Side-chain replacements in a minibinder against a Guillardia theta peptidylprolyl isomerase

The site on this peptidylprolyl isomerase from Guillardia theta poses a mixed chemical problem. Aromatic and aliphatic side chains lie among charged groups and exposed backbone, so a binder must cover nonpolar surface without stranding polar atoms. The effects reported here, structures and outcomes alike, were predicted by modelling and have not been verified by measurement.

Target sequence: MVVEDMKVGEGKTAESQDTVTMKYVGRLEDGTQFDASSRFKFTIDAGEVIKGWDRGVKGMKKGGKRKLTIPPKLGYGKRGSPPEIPPNSTLIFEVELLSIS

Starting binder, 93 residues: QLTLKELMALSPMEFNQLRTLYNKFKAEGNEDAVDAAVEKMKEQPGAEGLGEAYEFIKANPELLKEFVDILSRPDATLAEFKELVKRAYELAQ

Each step altered the binder and was compared with the current lead, initially the starting design.

Step 1. The binder's Q44, which packed on target F40 and hydrogen-bonded to the K41 backbone, was changed from Q to F. The result was a predicted loss. The ring rested on K41 but kept neither original contact, suggesting that this strand edge suited a polar partner better.

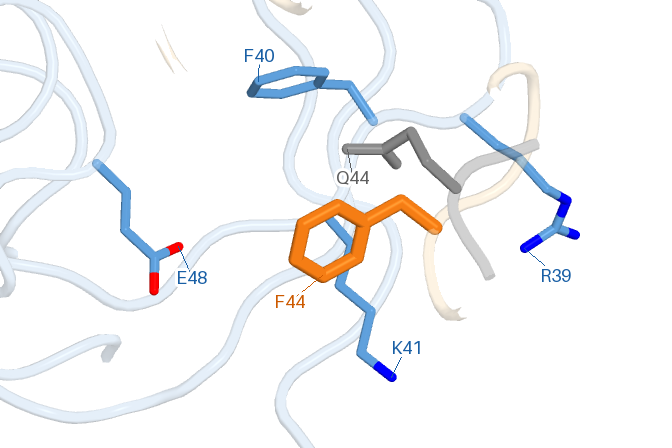
Q to F at position 44 near target R39, F40, K41 and E48, with the old side chain gray, the new one orange and target residues blue. Throughout, dashed lines are the polar contacts of just the one model drawn; the text counts only contacts that most of the models share.

Step 2. P to A at position 45 replaced a helix 3 proline that lay against target R39. This brought a predicted gain and became the current lead. A45 kept the packing, and both it and binder E43 formed backbone hydrogen bonds to R39, although binder D75 left target R79. Removing the ring frees a backbone NH, which may have helped this segment settle against the target.

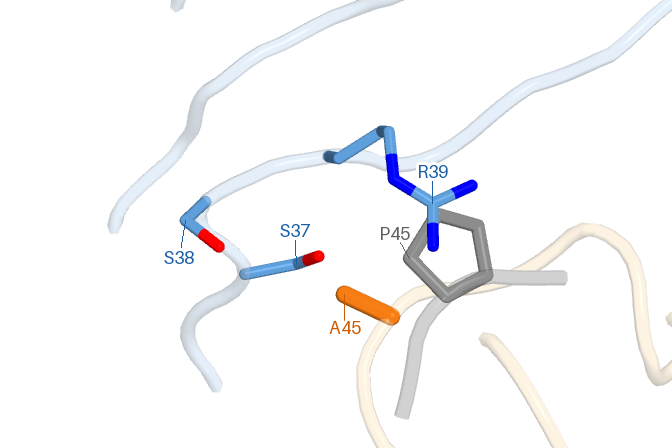
P to A at position 45, beside target S37, S38 and R39.

Step 3. A to D at position 45 altered the residue now packed and backbone-bonded to target R39. The prediction was essentially unchanged, and alanine stayed. D45 formed a salt bridge with R39, but the backbone bonds from positions 43 and 45 disappeared, perhaps cancelling any benefit.

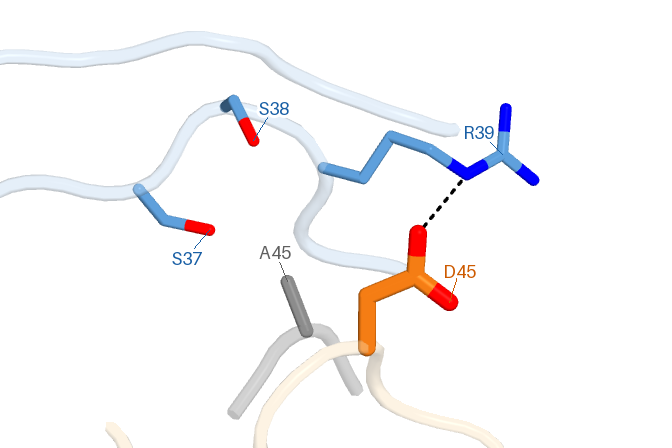
A to D at position 45, beside target S37, S38 and R39.

Step 4. M to Y at position 13 replaced a helix 2 residue that packed on target Y24, D35, F40, V49 and W53 and bonded through its backbone to D35 and Y76. A large predicted loss followed. The variant could not be placed reliably; a rigid phenol probably did not fit the pocket that flexible methionine had filled.

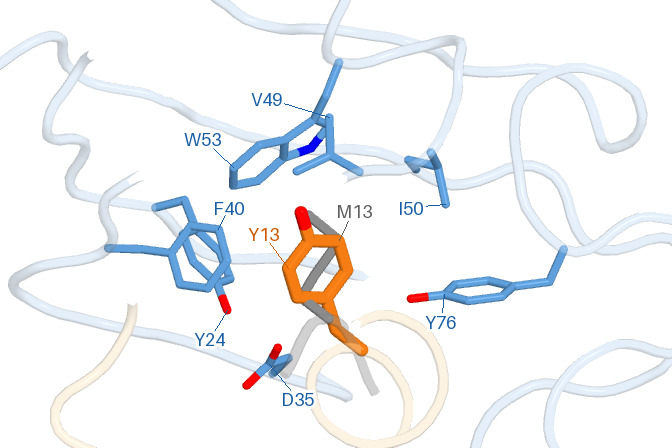
M to Y at position 13, among target Y24, F40, V49, W53 and Y76.

Step 5. P to D at position 12 was combined with M to T at position 13. The proline had touched target D35, E84 and I85, and the methionine had occupied the aromatic pocket. Together they gave a predicted loss. D12 hydrogen-bonded to Y76 and S81 but sat near the like-charged E84, while T13 bonded to D35 and no longer reached V49 or W53. Repulsion and an underfilled pocket could both have contributed.

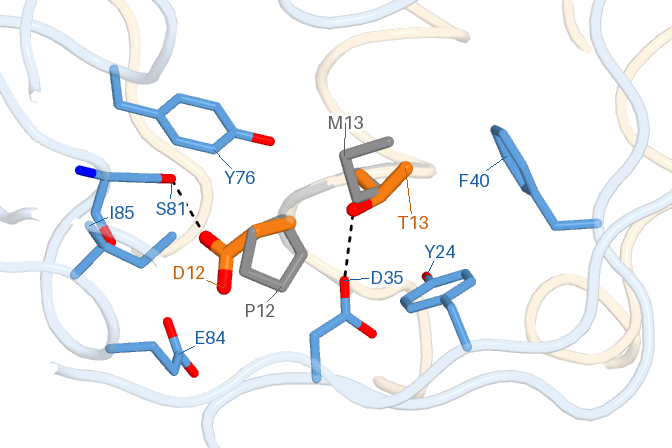
P to D at position 12 and M to T at position 13, with target Y24, D35, F40, Y76 and E84.

Step 6. Binder L78, in helix 6, only grazed target S81, P82 and E84. Changing L to R at this position produced a predicted loss. R78 formed a salt bridge with E84, while binder A45 lost its backbone bond to R39. The contacts did not clearly explain the outcome.

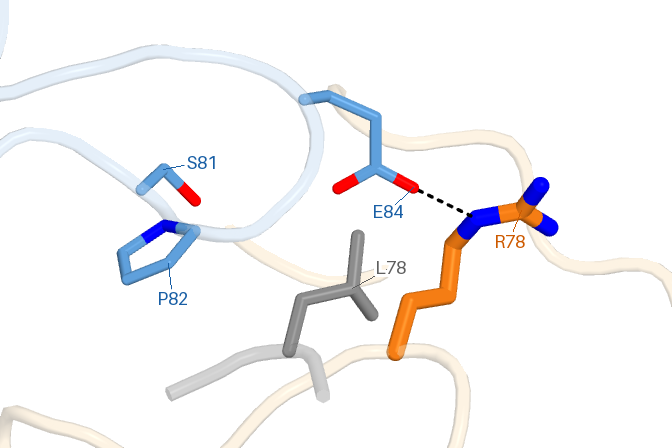
L to R at position 78, near target S81, P82 and E84.

Step 7. N to A at position 16 shortened a side chain in marginal contact with target E48, V49, I50 and Y76. Neither gain nor loss was predicted, and asparagine was kept. A16 merely brushed E48, and several contacts shifted elsewhere. The asparagine had apparently contributed little.

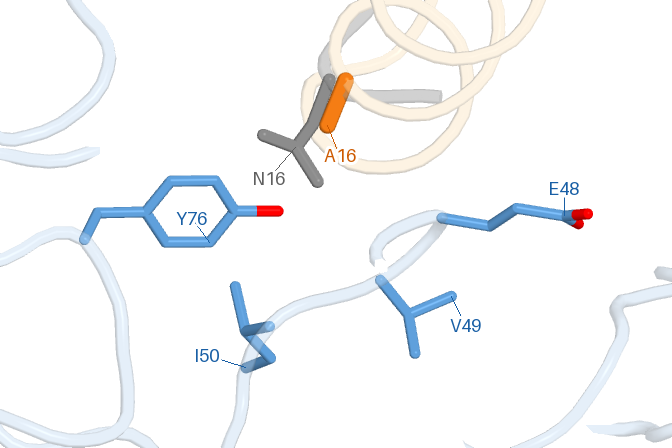
N to A at position 16, near target E48, V49, I50 and Y76.

Step 8. P to D at position 12 was next made alone, removing the ring that lay on target D35, E84 and I85. The predicted loss was large, and no dependable binding arrangement emerged. A carboxylate between acidic residues was plausibly unfavorable, as was losing proline's shape. Why the paired replacement in step 5 had suffered less remained unclear.

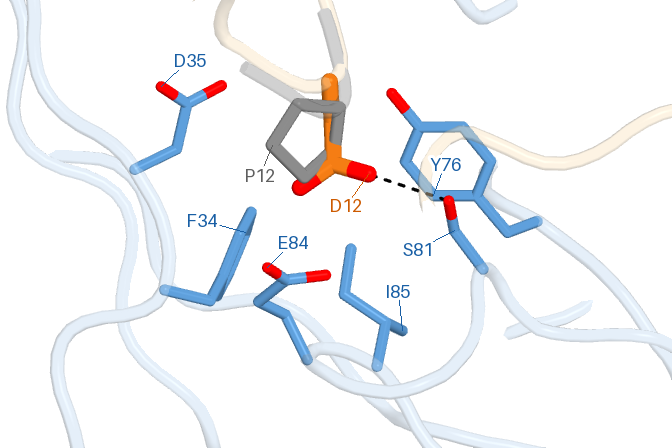
P to D at position 12, among target D35, Y76, E84 and I85.

Step 9. Q to L at position 44 accompanied P to W at position 74. The glutamine had contacted target F40 and the K41 backbone, whereas the loop proline had scarcely reached R79. The pair caused a large predicted loss and left the binder's placement uncertain. Leucine, like phenylalanine, lacks a hydrogen-bonding side chain, but the bulky tryptophan could equally have been responsible.

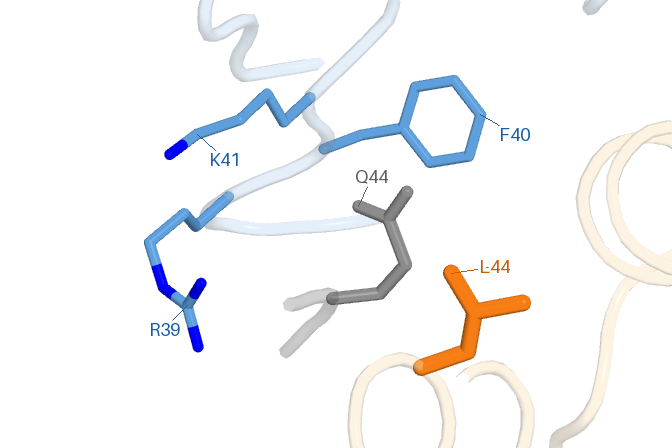
Q to L at position 44 near target R39, F40 and K41, with the variant laid onto the earlier design's pose.

Step 10. N to Q at position 16 lengthened the side chain that skimmed target E48, V49, I50 and Y76. A predicted gain made this the current lead. Q16 packed on E48, V49 and I50 and hydrogen-bonded to the V49 backbone, so the extra reach probably closed a gap. Among other shifts, binder M13 exchanged Y24 for I50, and A45 lost its backbone bond to R39, which thus seemed dispensable.

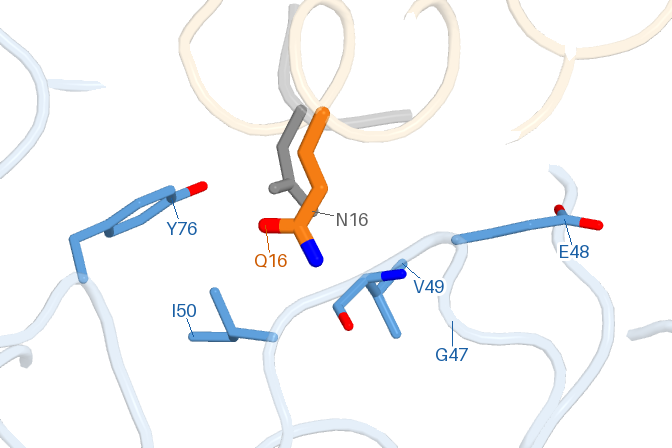
N to Q at position 16, beside target E48, V49, I50 and Y76.

Step 11. T to S at position 20 and Q to N at position 44 were introduced together. T20 had packed on target G47 and E48 and bonded to the G47 backbone; Q44 by then lay on K41, bonded backbone to backbone. The combination yielded a predicted gain, and both replacements were carried forward. S20 packed on E48, while N44 packed on F40 and hydrogen-bonded to the K41 backbone. Smaller polar groups may have fitted more easily, though neither was tested alone.

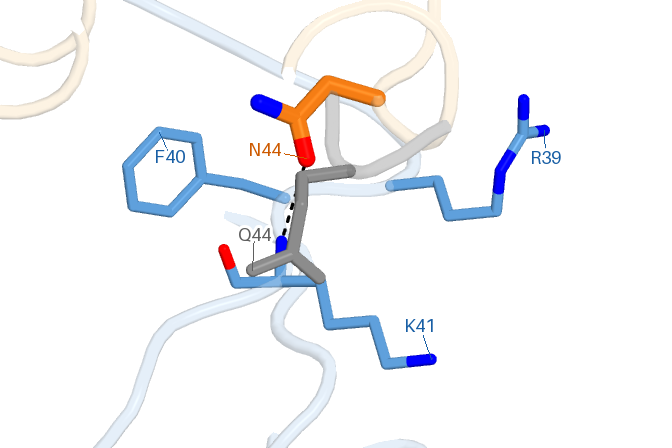
Q to N at position 44 near target R39, F40 and K41, with the old binder laid onto the new pose.

Step 12. Q to I at position 16 removed the amide that bonded to the target's V49 backbone and packed on E48, V49 and I50. The model predicted a gain, and isoleucine entered the current lead. I16 packed on V49 and Y76 without that hydrogen bond. Taken with the alanine and glutamine variants, this suggested that covering nonpolar surface mattered more here than polar bonding.

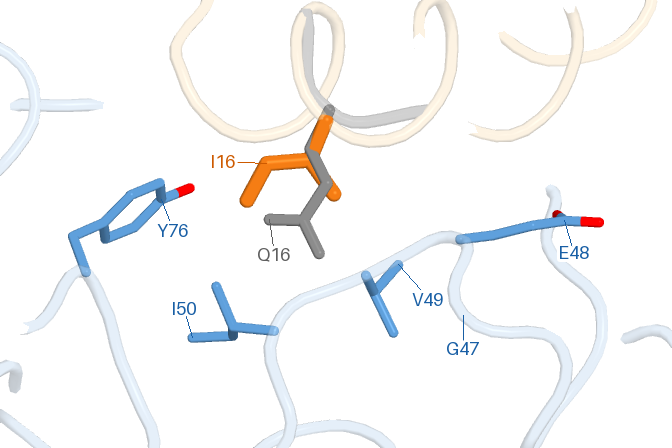
Q to I at position 16, beside target E48, V49, I50 and Y76.

Step 13. P to Y at position 12 enlarged a residue now nestled against target D35, Y76, S81, E84 and I85. It registered as a predicted loss. Y12 kept those neighbors, reached F34 and hydrogen-bonded to D35 and E84. However, binder S11 lost its bond to D35 and M13 its backbone bond to Y76, suggesting that the larger ring displaced the start of helix 2.

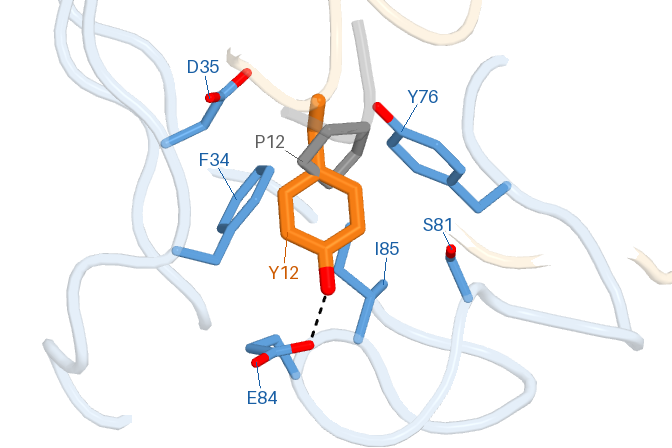
P to Y at position 12, among target F34, D35, Y76, E84 and I85.

Step 14. E to K at position 43 reversed the charge of a residue whose backbone bonded to target R39. The predicted outcome was about level, so glutamate remained. K43 made only glancing contact with R39, and side-chain charge here appeared to matter little.

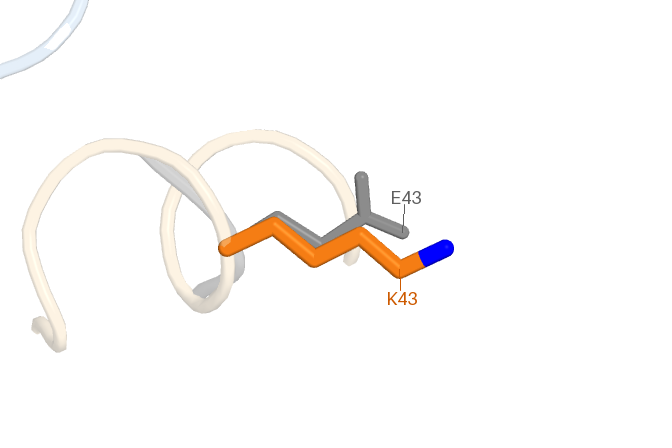
E to K at position 43, with no target residue close enough to be drawn.

Step 15. S to T at position 11 was paired with E to Y at position 14. The serine had hydrogen-bonded to target D35, and the glutamate had lain on F40. A large loss was predicted. T11 kept the bond and added packing on D35, and Y14 still touched F40. These contacts did not account for the loss, which could not be assigned to either replacement.

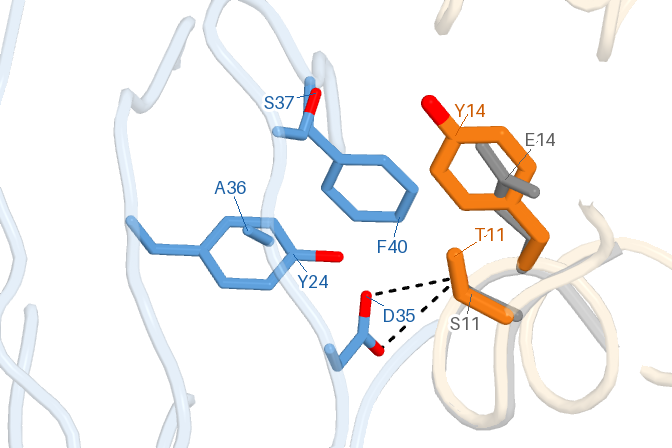
S to T at position 11 and E to Y at position 14, near target Y24, D35 and F40.

Step 16. P to T at position 12 put a small, branched, polar residue where proline contacted target D35, Y76, S81, E84 and I85. This led to a large predicted loss. T12 no longer packed on D35 or E84, and binder M13 lost its backbone bond to Y76. Since acidic, aromatic and small polar residues all fared worse, proline's compact shape and backbone constraint were probably both useful.

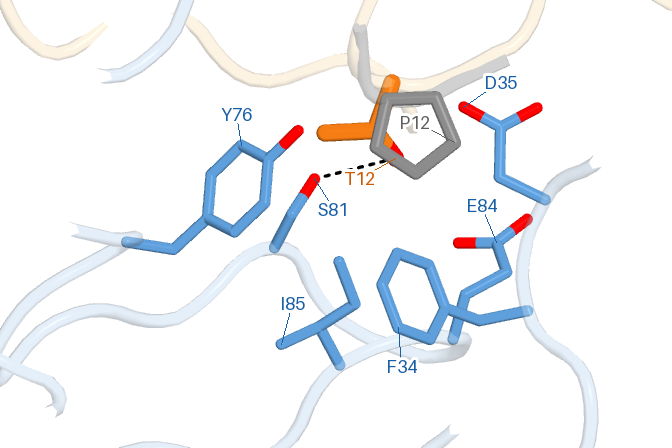
P to T at position 12, among target D35, Y76, S81, E84 and I85.

The best design was the lead from step 12, which carried I16, S20, N44 and A45. It showed a large predicted gain over the start and a confidently modelled interface.

Final binder: QLTLKELMALSPMEFIQLRSLYNKFKAEGNEDAVDAAVEKMKENAGAEGLGEAYEFIKANPELLKEFVDILSRPDATLAEFKELVKRAYELAQ

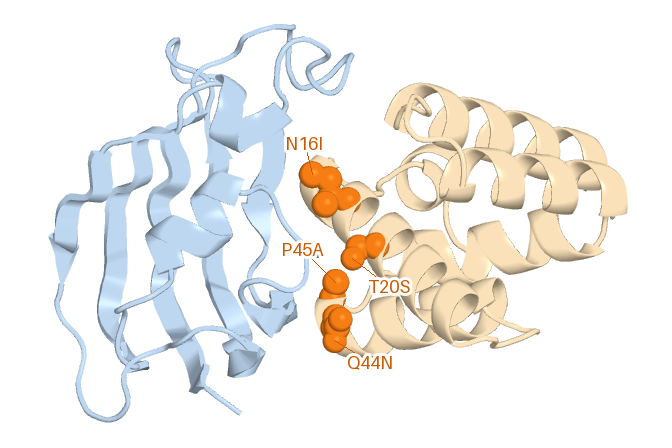
The final complex, with the target pale blue, the binder pale orange and side chains that differ from the start as orange spheres.

The predictions favored an interface centered on the binder's helix 2. They preferred proline at position 12 against target Y76 and I85, flexible methionine at 13 among F40, V49, I50, W53 and F93, and hydrophobic isoleucine at 16 over V49 and Y76. Polar contacts surrounded this core: binder S11 with target D35, Q17 with K41 and E48, S20 with the G47 backbone, and K82 with E84, although Q17 and K82 were never varied. In helix 3, the predictions favored a small non-proline residue at 45 and asparagine at 44 beside target K41, the latter supported only together with S20.

The modelling argued against replacing binder P12 or M13, placing nonpolar bulk at 44, or combining T11 with Y14. New salt bridges from positions 45 and 78 brought no predicted benefit, so close fit appeared more valuable on this target than added charge pairs.